The target is a DUF2195 family protein from Massilia, or possibly one domain of it: MMVIRSKLIQSAVLAVLGGGAAVSSAHAGEVTFQNSLRACVTITDVKISTQANLVLASTNIQMRKSIAECRCLSAVANYTSSVDAGGVRDVLQSGSIVLLSGGAKTFVLASDPTSVANKRVQVTLSCAGPL

The starting design is a 120-residue nanobody: QVKLQQSGGGLVQPGGSLRLSCAASESISSSINEGWYRQAPGNQRELVATIFSDGTTFYADSVKGRFTISRDNAKNTVYLQMNNLEPGDTAVYYCNLLTLSVSGRIHRYWGQGTQVTVSS

Residues are numbered sequentially along each chain, not by an antibody scheme. All structures are computed, and each shift in binding reflects a model's prediction about the interface rather than a measurement.

The binder's CDR1 sets I32 against target V98, while N33 rests on target S74 and hydrogen-bonds to the backbone of A75. In CDR2, F52 covers target A68, S74, A75 and L100, and F58 joins framework L47 on target L73. In CDR3, the binder's own L100 meets target V98 and I106 meets target V76. Binder Y37, R108 and W110 gather around target L131. This design is the first baseline, the best so far, on which changes are made.

The first candidate changes I to V at position 28, S to F at 29, F to Y at 58 and R to P at 108. The predicted effect on binding is unfavorable. The model finds no reliable placement for it. Binder F58 and R108 previously touched target L73 and L131, whereas 28 and 29 had no lasting contact, but the blame cannot be divided.

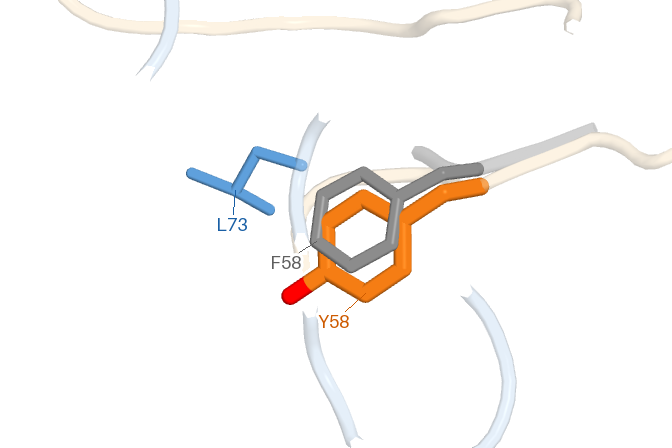
F to Y at position 58 beside target L73, with the old side chain gray, the new one orange and the target blue. Throughout, dashed lines are the polar contacts of just the one model drawn; the text goes by what most predictions agree on, which may be fewer bonds.

With F to M at position 58, predicted affinity improves. The ring lay on target L73, while the methionine reaches target A68 and R71. A flexible, nonpolar chain may follow this helix and loop more closely. This becomes the baseline.

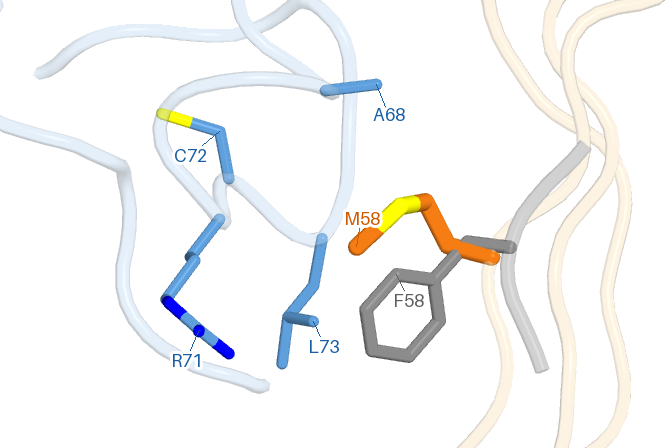
F to M at position 58, with target A68, R71, C72 and L73.

The variant with T to A at position 56 loses much of its predicted affinity. This CDR2 threonine only grazes target S66 and A68, yet without it the pose is uncertain. Such light contact does not explain the loss.

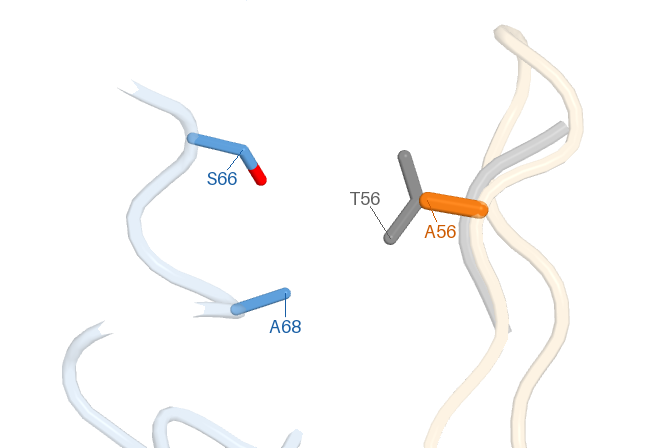
T to A at position 56, overlaid on the baseline pose near target S66 and A68.

After I to M at position 32, the binder is expected to bind far more weakly than the baseline. I32 fits among target A75, V98 and L100, and methionine yields no dependable pose. Being nonpolar is apparently not enough here.

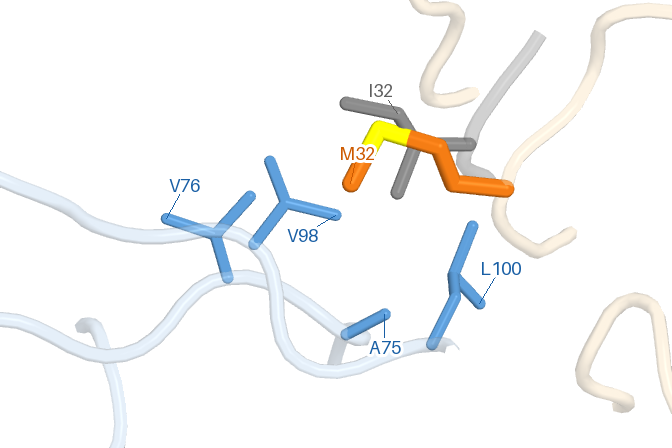
I to M at position 32, with target A75, V76, V98 and L100.

Modelling places I to V at position 32 far below the baseline. Valine keeps the branch but is a carbon shorter, and the pose is again unresolved. Together with methionine, this suggests that the patch needs both isoleucine's shape and its reach.

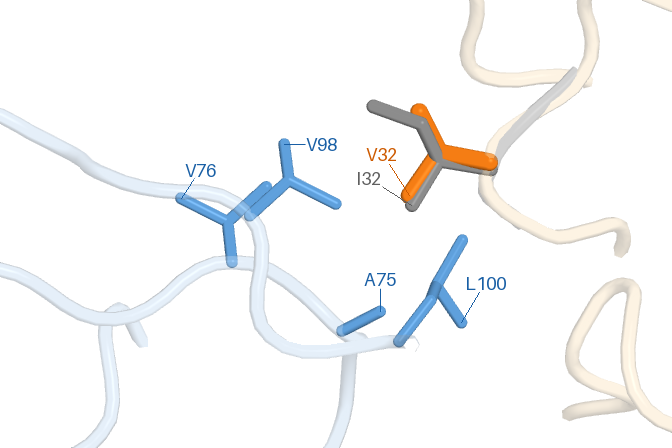
I to V at position 32, with target A75, V76, V98 and L100.

For F to E at position 52, the computed effect on binding is strongly unfavorable. The ring covered target A68, S74 and A75, and the glutamate variant has no convincing placement. Burying a charge in place of a broad aromatic surface is probably costly.

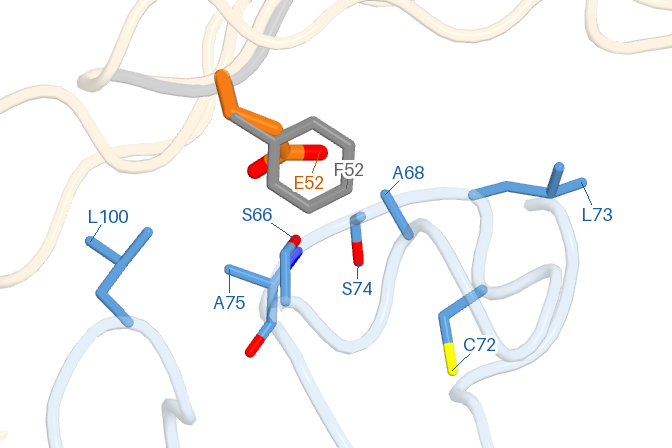
F to E at position 52, overlaid on the baseline pose near target A68, S74, A75 and L100.

With I to E at position 106, predicted affinity declines steeply. I106 lies on target V76 and V98, and the model cannot settle the variant against the target. These strand valines offer a carboxylate no partner, a likely reason.

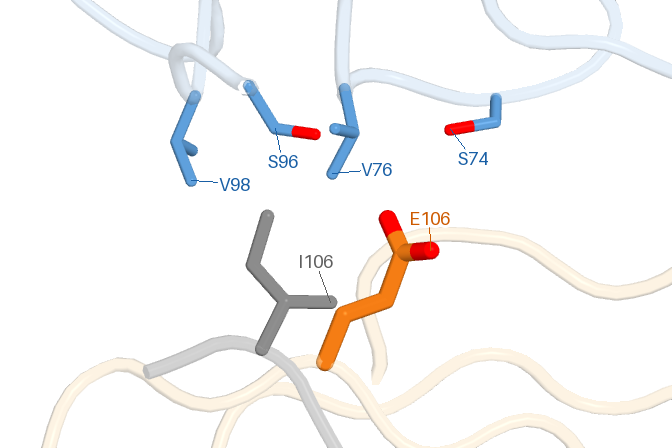
I to E at position 106, with target S74, V76, S96 and V98.

The variant with N to E at position 33 gains predicted affinity. Glutamate keeps asparagine's contact with target S74 and its bond to the A75 backbone, and adds a hydrogen bond to S74. The longer acid plausibly suits this polar spot. Nearby, binder T50 now bonds to the backbone of target L73, and F52 and M58 also reach L73, though I32 leaves target A75. The baseline now carries E33 and M58.

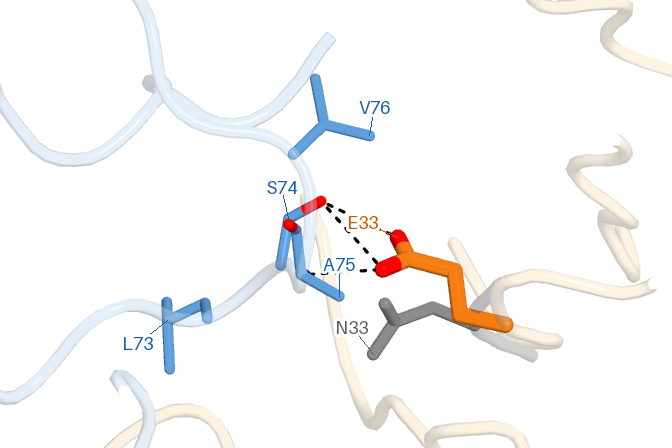
N to E at position 33, with target L73, S74, A75 and V76.

After L to F at binder position 100, predicted affinity matches the baseline. Both side chains rest on target V98, so the ring seems to add little. Leucine stays.

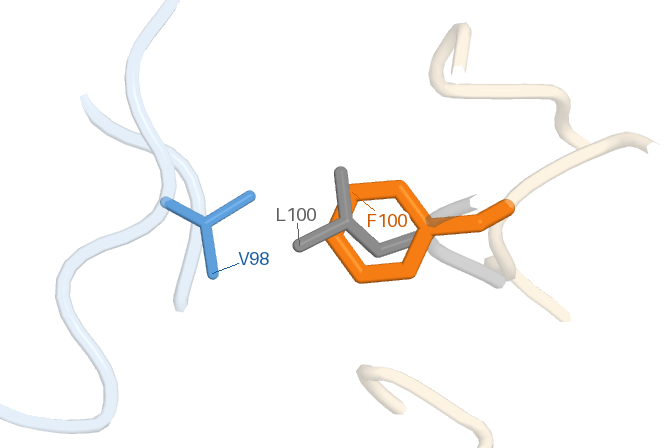
L to F at binder position 100, beside target V98.

The next candidate changes S to R at position 31, E to S at 33, F to L at 52 and S to V at 53. Modelling places it far below the baseline. S33 loses glutamate's hydrogen bonds, and L52 keeps target A75 and L100 but gives up A68, L73 and S74. The binder's L100 also leaves target V98. V53 now rests on target L100 and M58 on target S74, while position 31 still makes no lasting contact. The thinner hold on the target loop is a likely cause, though no change is isolated.

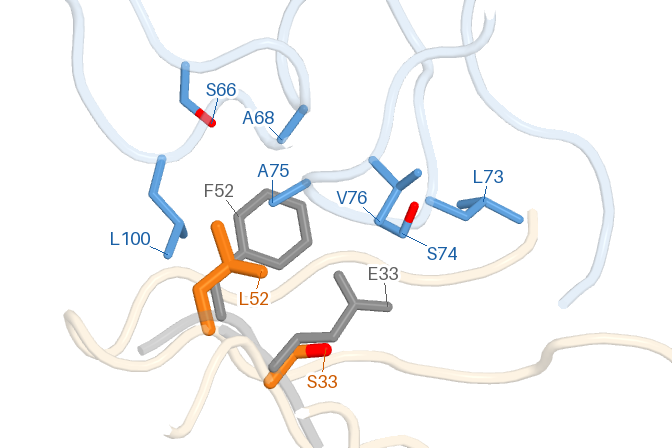
F to L at position 52 and E to S at 33, with target A68, L73, S74, A75 and L100.

For S to Y at position 31, the predicted effect on binding is neutral. Serine had no lasting contact, tyrosine merely brushes target L100, and the binder's L100 slips off target V98. The baseline is unchanged.

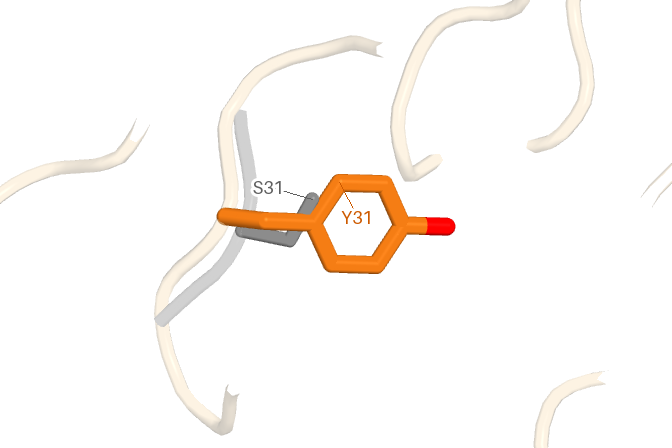
S to Y at position 31, with no target residue near enough to draw.

With S to E at position 53, computed affinity drops sharply. Serine sits at the edge of target L100, and glutamate leaves the pose in doubt. A charge may be unwelcome beside that leucine.

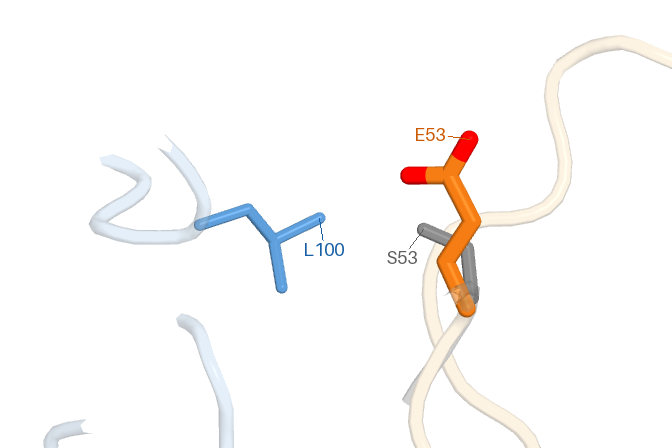
S to E at position 53, beside target L100.

The variant with T to I at position 50 suffers a large loss of predicted affinity. Isoleucine touches target L73 but lacks the hydroxyl to bond with its backbone, and binder F52 loses L73 too. The hydrogen bond appears worth more than the added nonpolar contact.

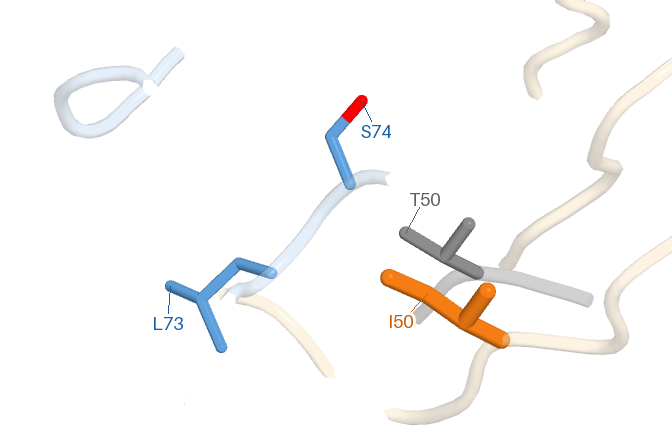
T to I at position 50, with target L73 and S74.

After S to D at position 53, expected affinity is far lower than the baseline's. Aspartate skims target L100 just as serine does, so the contacts offer no explanation. The similar result with glutamate points to the negative charge.

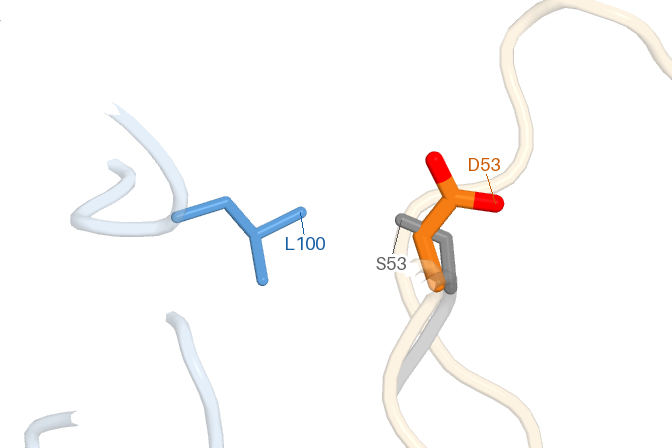
S to D at position 53, beside target L100.

Modelling puts I to E at position 32 far beneath the baseline. The side chain leaves target V76 and V98 for L100, and a new hydrogen bond from binder R108 to target S74 does not compensate. This again suggests a close nonpolar fit around isoleucine.

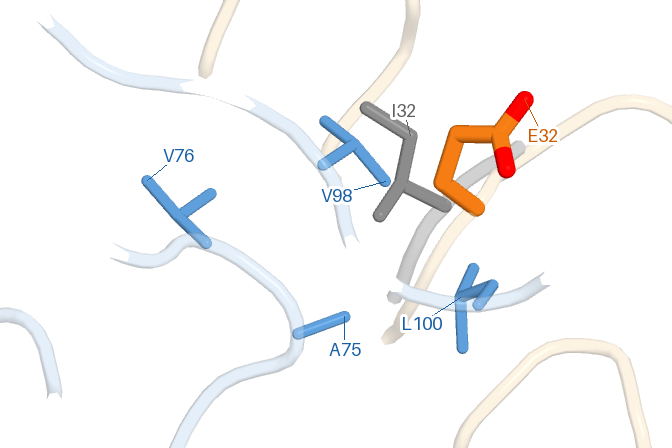
I to E at position 32, with target A75, V76, V98 and L100.

Another candidate changes F to Y at position 52, T to P at 56, L to F at 100 and R to G at 105. The predicted effect on binding is favorable. Y52 keeps target A68, S74, A75 and L100, trades L73 for I67, and gains hydrogen bonds to the backbones of A68, C72 and S74. P56 grazes target S66 and A68 as threonine did, F100 stays on target V98, and position 105 remains without lasting contact. Binder M58 picks up target R71, while I106 loses target V98. Tyrosine's new bonds are a plausible source of the gain, but it is never tested alone. All four changes enter the baseline.

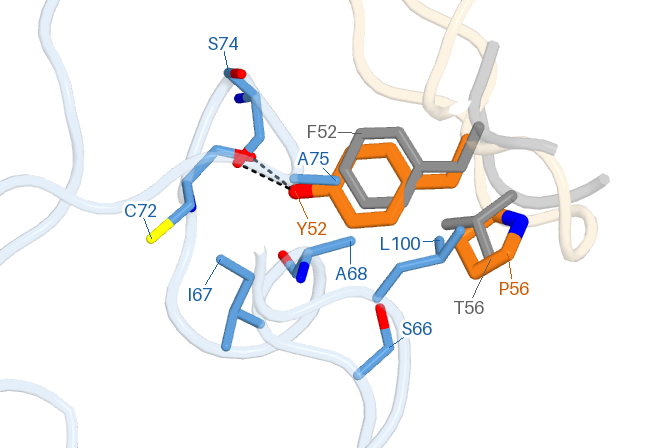
F to Y at position 52 and T to P at 56, with target S66, I67, A68, C72, S74, A75 and L100.

With H to E at position 107, predicted affinity holds steady. Neither residue engages the target consistently, which may be why this CDR3 site tolerates an acid. Histidine stays.

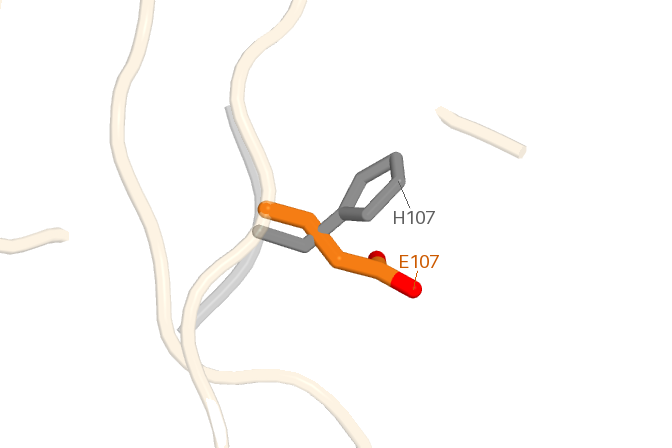
H to E at position 107, with no target residue near enough to draw.

The variant with T to F at position 50, Y to E at 52, L to R at 98 and R to K at 108 loses predicted affinity heavily. No trustworthy pose emerges. The changes remove the side chains that bond to the target's backbone at 50 and 52, and alter a light contact with target V76 at 98 and one with target L131 at 108. Earlier single changes make 50 and 52 the likely suspects.

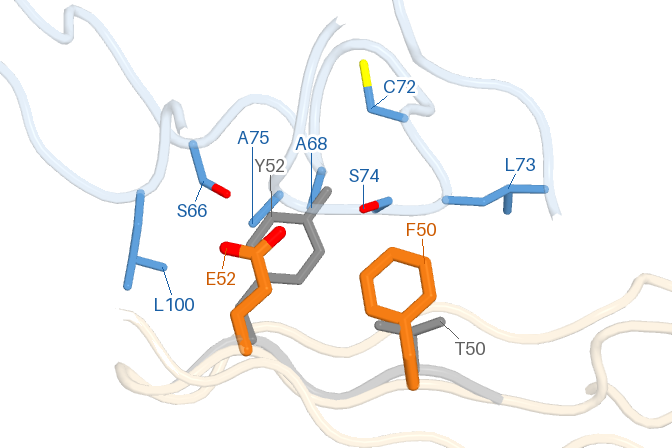
Y to E at position 52 and T to F at 50, overlaid on the baseline pose near target A68, C72, L73, S74 and A75.

The best design carries E33, Y52, P56, M58, F100 and G105: QVKLQQSGGGLVQPGGSLRLSCAASESISSSIEEGWYRQAPGNQRELVATIYSDGPTMYADSVKGRFTISRDNAKNTVYLQMNNLEPGDTAVYYCNLLTFSVSGGIHRYWGQGTQVTVSS

It is predicted to bind far better than the start, with moderate confidence in the modelled interface.

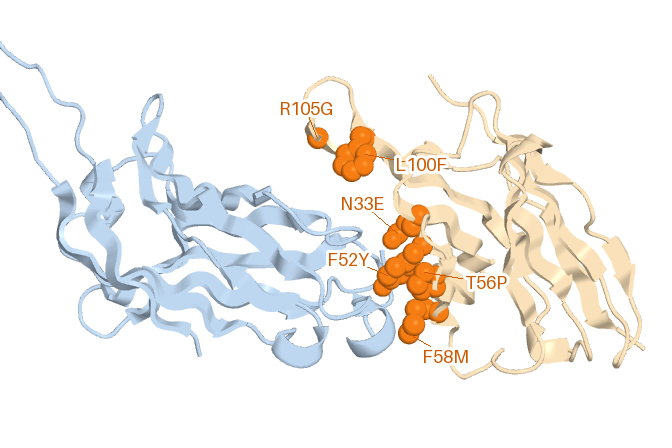
The final complex, with the target pale blue, the binder pale orange and the changed side chains as orange spheres.

Against this target, the predictions favor hydrogen bonds to the loop from C72 to A75, surrounded by nonpolar packing. That means glutamate at binder position 33, threonine at 50, an aromatic ring at 52, probably best as tyrosine, and flexible methionine at 58. The target's strand valines, V76 and V98, call for isoleucine at binder 32, a nonpolar residue such as isoleucine at 106, and leucine or phenylalanine at 100. Binder L47 stays on target L73, and Y37, R108 and W110 on target L131, though none is tested alone. The predictions argue against acids at binder 32, 52, 53 and 106, even modest reshaping at 32, alanine at 56, and giving up the hydroxyl at 50.